User: The target is a PerC family transcriptional regulator from Hafnia alvei, possibly just one domain of it, and the binder is a 68-residue minibinder.

Target sequence: MTNKIAQRHNSVLRYIQKTPHVTARLLRIALPLTPKDIQQTLSLLSRREYVLRGAARGHHTYTITTLGVEWLQENCPTNLTPERMQRLDKCRRQAEQLESLGFWHRAARQWLHVLDLSPDDDARIAAVAQRERCIRMLSQ

Starting binder: MSEKLKEALKQFSKEEIEAAMEFVEFLKENPLSTVQALLSLAKMAREKGLNPVRVHRIVEAIQKDMNQ

In silico complex, binder last:
């Protein structure tokens, strides 16, 4: 199973989570996916019971299920729960403290934990940049 | 309860229907976000030994009937 297919499933399912009772037409407008990819994804999500298929005005509608929500939490943990935010803040503070003490190798390692906890691409890019800075300090 | 709802519920067990009705009443007293509600539904259904997706289908049918 390729990462591209999993990312497609994530994108569609997250949109359905935000927009209950959505139609395939709205998904085609909102997401950068072909109509064929949308239909294939909706079929798969329905077979796995991650969405419920209903009907409104002659069109199928889609709503996320409990299984779909749980799948997103396990496989795409981009939600910022209070607990995850606390862990992220703790890891950042630990990395910064290690830097202030000159422990660049340990700080770089701690920035990897920050990367693992990061909720989005911008936060991940920032964590990588901080780690790279720590590595540059080691060569000086 | 409408005749359309009664027909939709024939495929479900008494236990599933009772659990779904209980959950709908819970939601009236305890407003939750969609994610919070679905996670709570899953917990309640599993504690009762029921399939969460089947109970969710009943909850959706009840809520649709209430909105018509």
């Amino acid at each position: 199973m390729t990462n591209k297919i999993a990312q497609r499933h994530n994108s569609v399912l997250r949109y359905i989570q935000k927009t209950p009772h959505v139609t395939a037409r709205l998904l085609r407008i909102a997401l950068p996916l072909t109509p064929k990819d949308i239909q294939q994804t909706l079929s798969l999500l329905s077979r796995r019971e991650y969405v419920l298929r209903g009907a409104a005005r002659g069109h199928h509608t889609y709503t996320i299920t409990t299984l779909g929500v749980e799948w997103l939490q396990e496989n795409c943990p981009t939600n910022l729960t209070p607990e995850r935010m606390q862990r992220l803040d703790k890891c950042r503070r630990q990395a910064e403290q290690l830097e202030s003490l000159g422990f660049w190798h340990r700080a770089a390692r701690q920035w990897l934990h920050v990367l693992d906890l990061s909720p989005d691409d911008d936060a991940r890019i920032a964590a990588v940049a901080q780690r790279e800075r720590c590595i540059r300090m080691l060569s000086q | 309860m409408s005749e359309k709802l009664k027909e939709a519920l024939k495929q479900f067990s008494k236990e599933e229907i009772e659990a779904a009705m209980e959950f709908v009443e819970f939601l009236k007293e305890n407003p939750l976000s969609t994610v919070q509600a679905l996670l709570s539904l899953a917990k309640m259904a599993r504690e009762k030994g029921l399939n969460p997706v089947r109970v969710h289908r009943i909850v959706e049918a009840i809520q649709k009937d209430m909105n018509q």

What is the site like?

Reply: It combines helical residues (Q17, T66, L67, V69, E70, Q73), strand residues (L52, T63, I64) and loop residues (E49, T65) of the target. All structures and binding effects here are predictions, with no binder made or tested. The starting design, our first baseline, has no reliable placement on the target.

User: The first trial is L41N, in the binder's third helix. What happens?

Reply: L41 has no contacts that can be trusted yet. Predicted binding is weaker with asparagine. The pose remains uncertain, so contacts cannot say why.

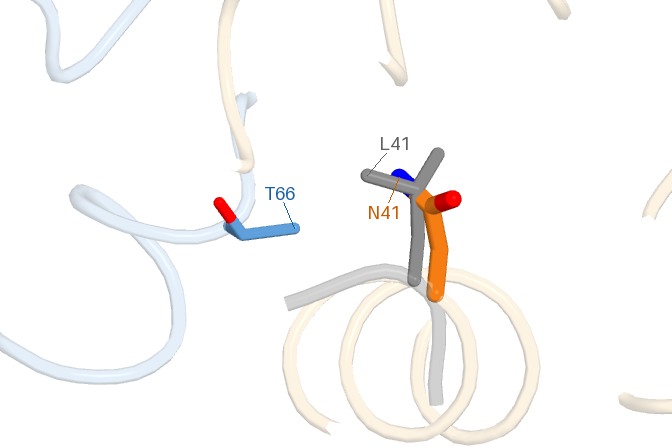
L41N near target T66, with the old side chain gray, the new one orange and target residues blue. In every panel, a dashed line is a polar contact in that particular model; the description keeps to bonds found in a majority of the models.

User: What about L38E, a turn earlier?

Reply: L38 also lacks dependable contacts, and the edit is expected to hurt. Glutamate puts a charge in place of a hydrophobic side chain, but there is still no settled pose to interpret.

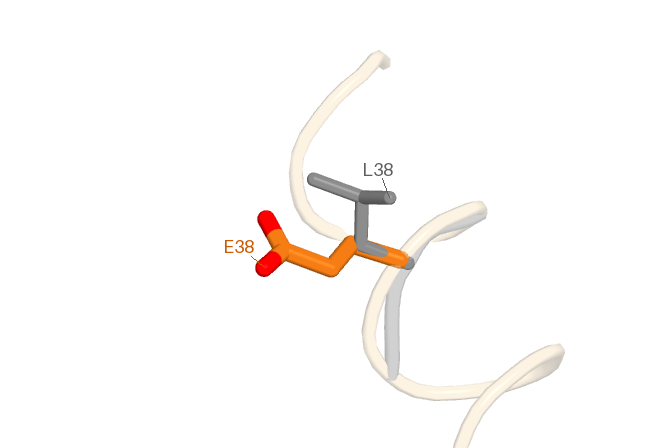
L38E, with the old binder laid onto the new pose and no target residue close enough to draw.

User: And N51H, in the binder loop before helix 4?

Reply: N51 has no established partner. With histidine, predicted binding is much stronger. The binder now has a credible pose, in which H51 hydrogen-bonds to target E49, and that bond may help fix its position. N51H enters the baseline.

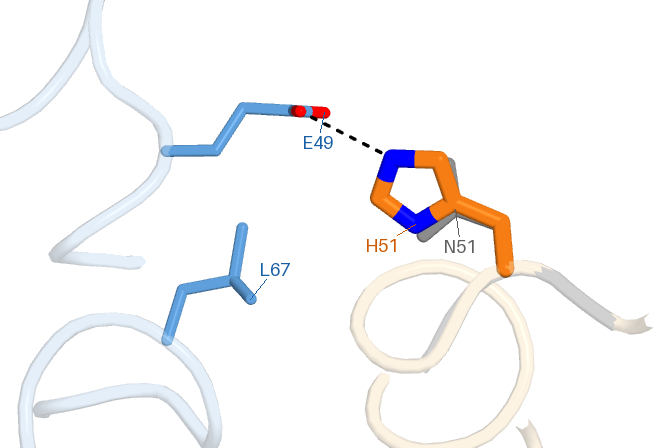
N51H near target E49 and L67, with the old binder laid onto the new pose.

User: How does V35M fare, in helix 3?

Reply: V35 rests against target Q17. The variant is predicted to bind worse. Methionine lies against target V69 instead, which suggests that its longer chain fits poorly beside Q17.

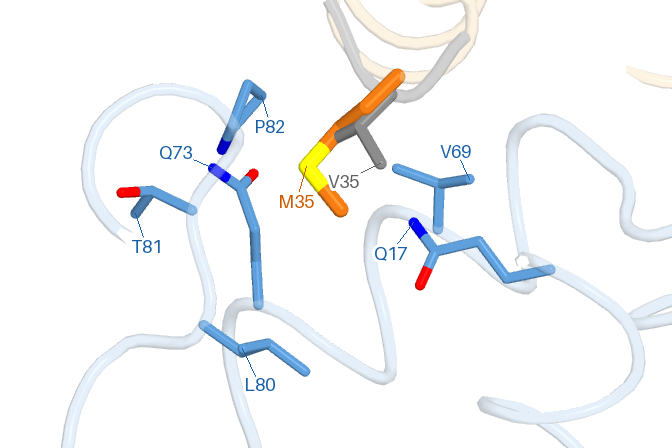
V35M among target residues including Q17, V69 and Q73.

User: And V35G?

Reply: This removes the side chain that meets Q17, and the modelled interaction gets much weaker. The pose becomes unreliable. Glycine offers little to pack with and tends to loosen helices, and either could contribute.

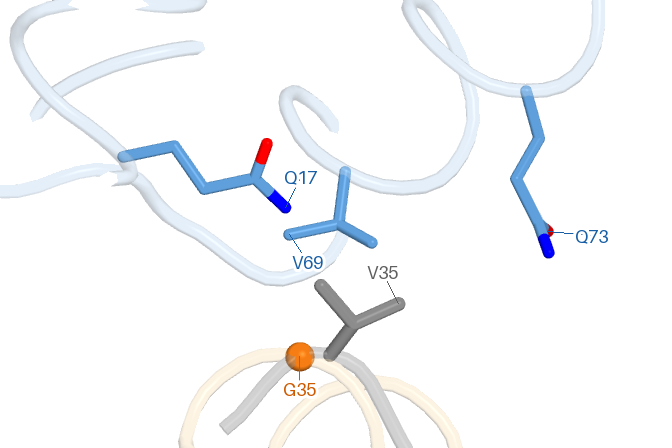
V35G with target Q17, V69 and Q73.

User: What does H56Q do in helix 4?

Reply: H56 lies against target L52, T65 and T66. The edit is expected to help greatly. Glutamine still touches L52 and T65 and adds hydrogen bonds to the target backbone at I64 and T66, while binder V53 gains contact with L52. A flexible amide can both donate and accept hydrogen bonds, so it probably matches this backbone better than the ring does. H56Q is carried forward.

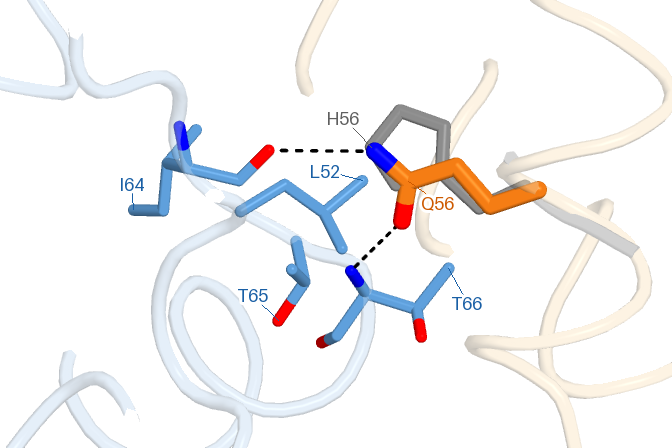
H56Q with target L52, I64, T65 and T66.

User: What about L41Y?

Reply: In the baseline, L41 sits against target T66. Predicted binding is far weaker with tyrosine. It still touches T66, and binder Q56 gains packing there, but binder A42 and P52 lose theirs. The bulky ring may push these neighbors away.

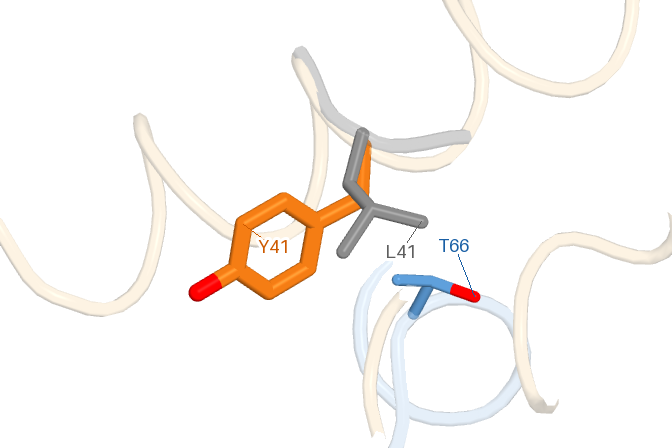
L41Y beside target T66.

User: And E60M, further along helix 4?

Reply: E60 only grazes target L52 and T63. This design is predicted to bind better. Methionine settles against both, and its flexible nonpolar chain plausibly covers the leucine and the threonine's methyl group better than a carboxylate can. The baseline now includes E60M.

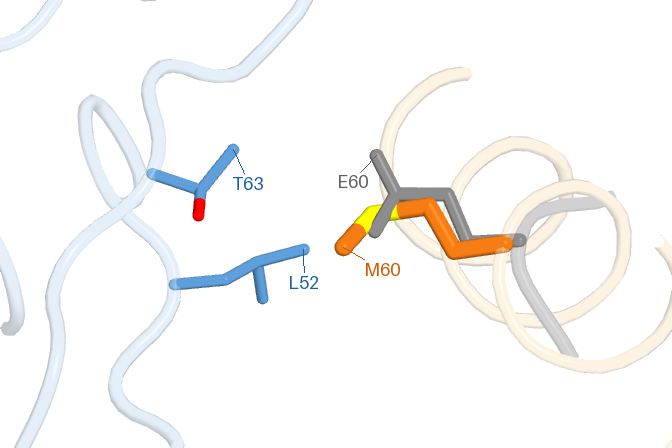
E60M with target L52 and T63.

User: How does P52N fare, at the start of the binder's helix 4?

Reply: Binder P52 nestles against target T66. The modelled interaction gets far weaker. Asparagine merely brushes T66 and L67, so proline's ring probably supplies a close fit, and its rigidity may also steady the start of the helix.

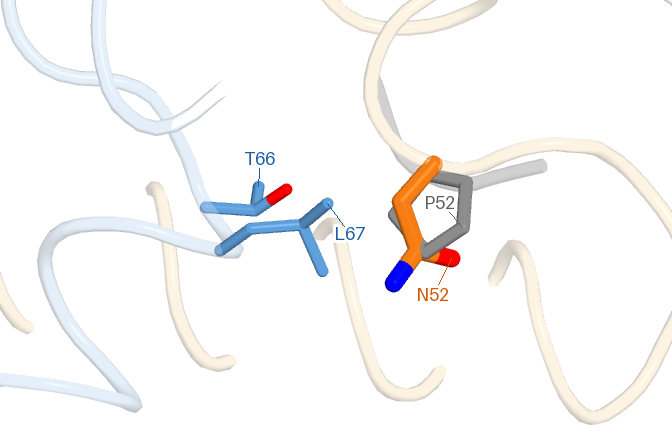
P52N with target T66 and L67.

User: What happens with L38A?

Reply: L38 now contacts target T66 and V69, and the edit is expected to hurt. Alanine touches both, but the surrounding contacts rearrange. Binder V35 moves from Q17 to V69 and Q73, A42 and P52 lose T66, and Q56 gains packing on it. The smaller side chain seems to let the binder shift.

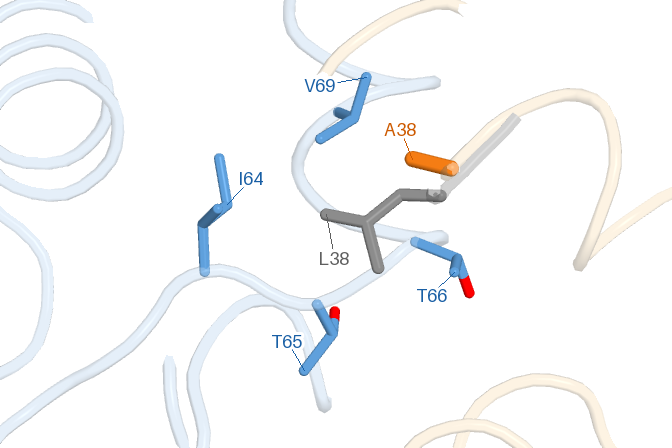
L38A with target I64, T65, T66 and V69.

User: And Q36K, also in helix 3?

Reply: Q36 makes no lasting contact with the target. Predicted binding is about the same. Lysine finds no regular partner either, so its charge likely has little to act on. The baseline keeps Q36.

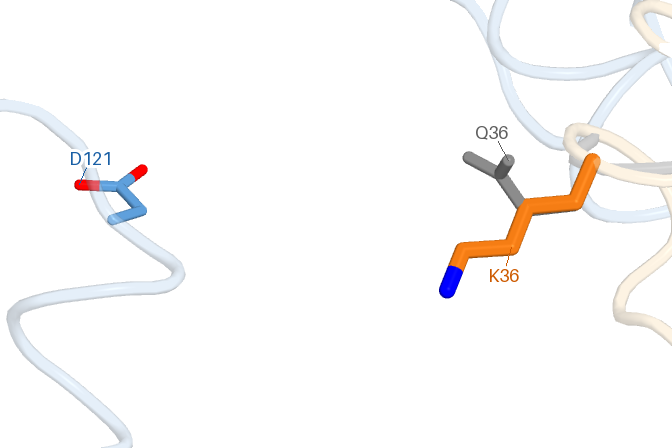
Q36K with target D121.

User: What about L38V?

Reply: The leucine being replaced lies against T66 and V69. The variant is predicted to bind much worse. Valine retains those partners, yet binder L41 loses T66 and H51 loses its bond to E49. As with alanine, a shorter side chain appears to disturb contacts elsewhere. Valine's branching near the backbone may fit especially badly here.

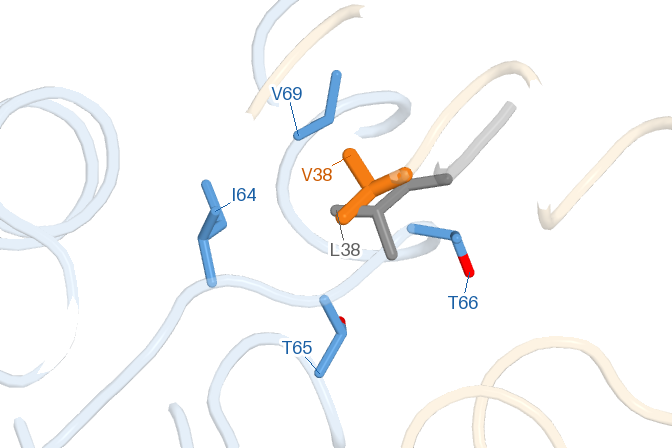
L38V with target I64, T65, T66 and V69.

User: What does Q56F do?

Reply: Q56 bonds to the target backbone at I64 and T66 and touches T65. Predicted binding is much weaker with phenylalanine, and no dependable pose remains. Its bulky ring cannot make those hydrogen bonds, which is the likely cause.

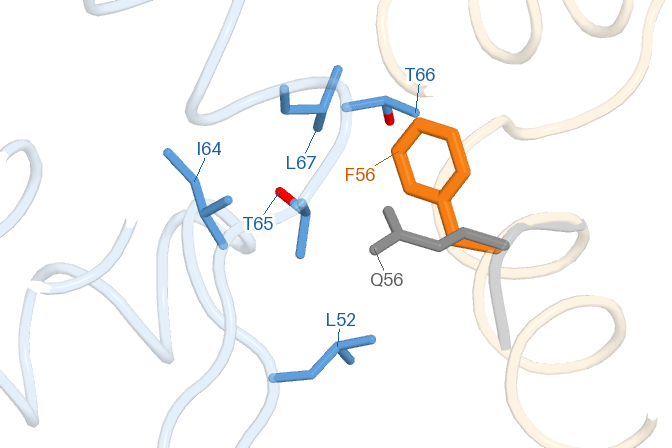
Q56F laid onto the earlier design's pose, with target L52, I64, T65, T66 and L67.

User: And L41P?

Reply: L41 leans on target T66, and the edit is expected to hurt badly. Proline has no persistent target contact. Binder V35 loses Q17, L38 trades its packing on T66 for a backbone hydrogen bond, and P52 slides from T66 to L67. Proline within a helix often kinks it, which could explain such widespread change.

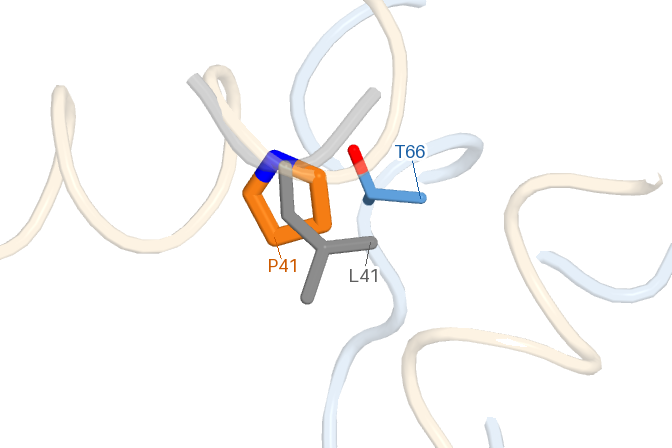
L41P near target T66.

User: How about V35T?

Reply: Valine's partner is target Q17. The modelled interaction is essentially unchanged. Threonine hydrogen-bonds to Q17 and has nearly valine's shape. Together with the methionine and glycine trials, this suggests that a compact branched shape matters more here than polarity. V35 stays in the baseline.

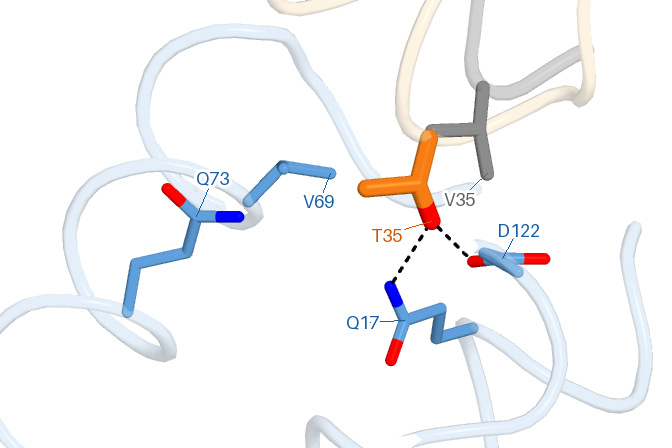
V35T with target Q17, V69, Q73 and D122.

User: What happens with Q56H, now that M60 is present?

Reply: Q56 holds the target backbone at I64 and T66 and lies against T65. With histidine restored, the design is predicted to bind far worse. The ring touches T65 and T66 without those hydrogen bonds, and binder V53 and M60 both lose target L52. Glutamine's bonds therefore seem to position helix 4 for its other contacts.

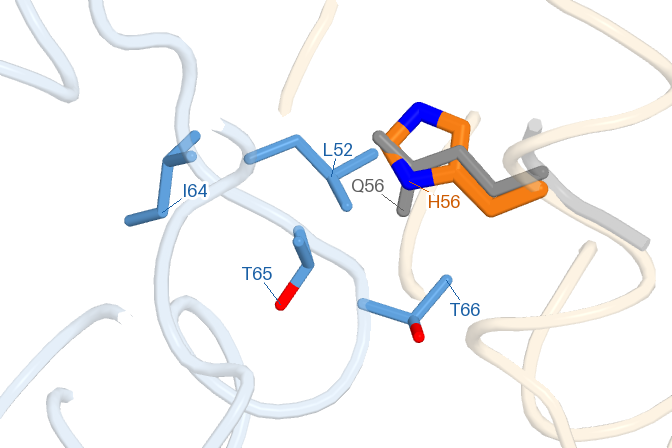
Q56H with target L52, I64, T65 and T66.

User: And A42D, in helix 3?

Reply: A42 tucks against target T66. Predicted binding is far weaker with aspartate. It still touches T66, but its negative charge sits close to target E70, so repulsion is a likely reason.

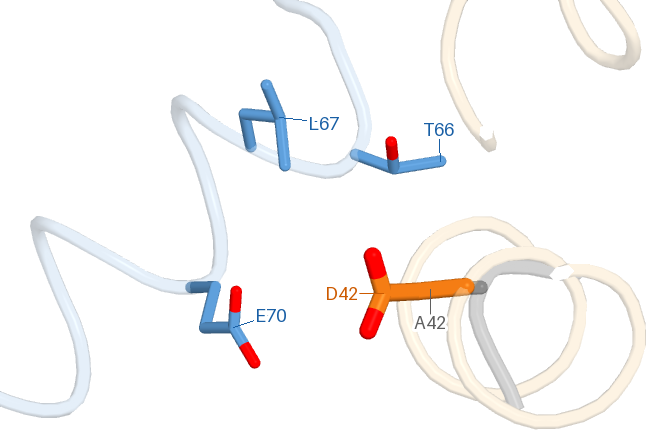
A42D with target T66, L67 and E70.

User: Which design comes out best overall?

Reply: The one carrying N51H, H56Q and E60M. It is predicted to bind far better than the start, and its interface is modelled with confidence.

Final binder: MSEKLKEALKQFSKEEIEAAMEFVEFLKENPLSTVQALLSLAKMAREKGLHPVRVQRIVMAIQKDMNQ

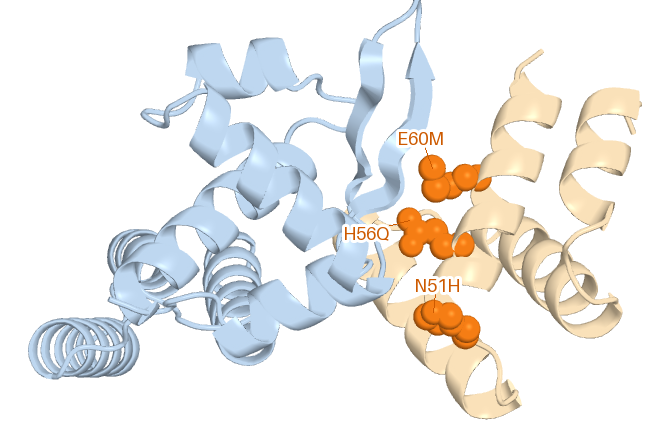
The final complex, with the target pale blue, the binder pale orange and side chains that differ from the start as orange spheres.

User: So what does this target want from a binder?

Reply: The predictions favor close nonpolar packing around target T66, supplied by binder L38, L41, A42 and P52. They prefer leucine at 38 and 41, small uncharged alanine at 42 and proline at 52. They also favor glutamine at 56 for the backbone of I64 and T66, histidine at 51 for E49, and methionine at 60 for L52 and T63. Position 35 suits valine or threonine beside Q17, while 36 tolerates glutamine or lysine.

Other binder residues contribute contacts in the model, though no trial tests them. L39 meets target V69 and Q73, R46 forms a salt bridge with E70, V53 meets L52, T65 and L67, and R57 lies against L52.

The predictions disfavor rings at 56, shorter side chains at 38, tyrosine or proline at 41, glycine or methionine at 35, asparagine at 52, and a negative charge at 42, next to the target's E70.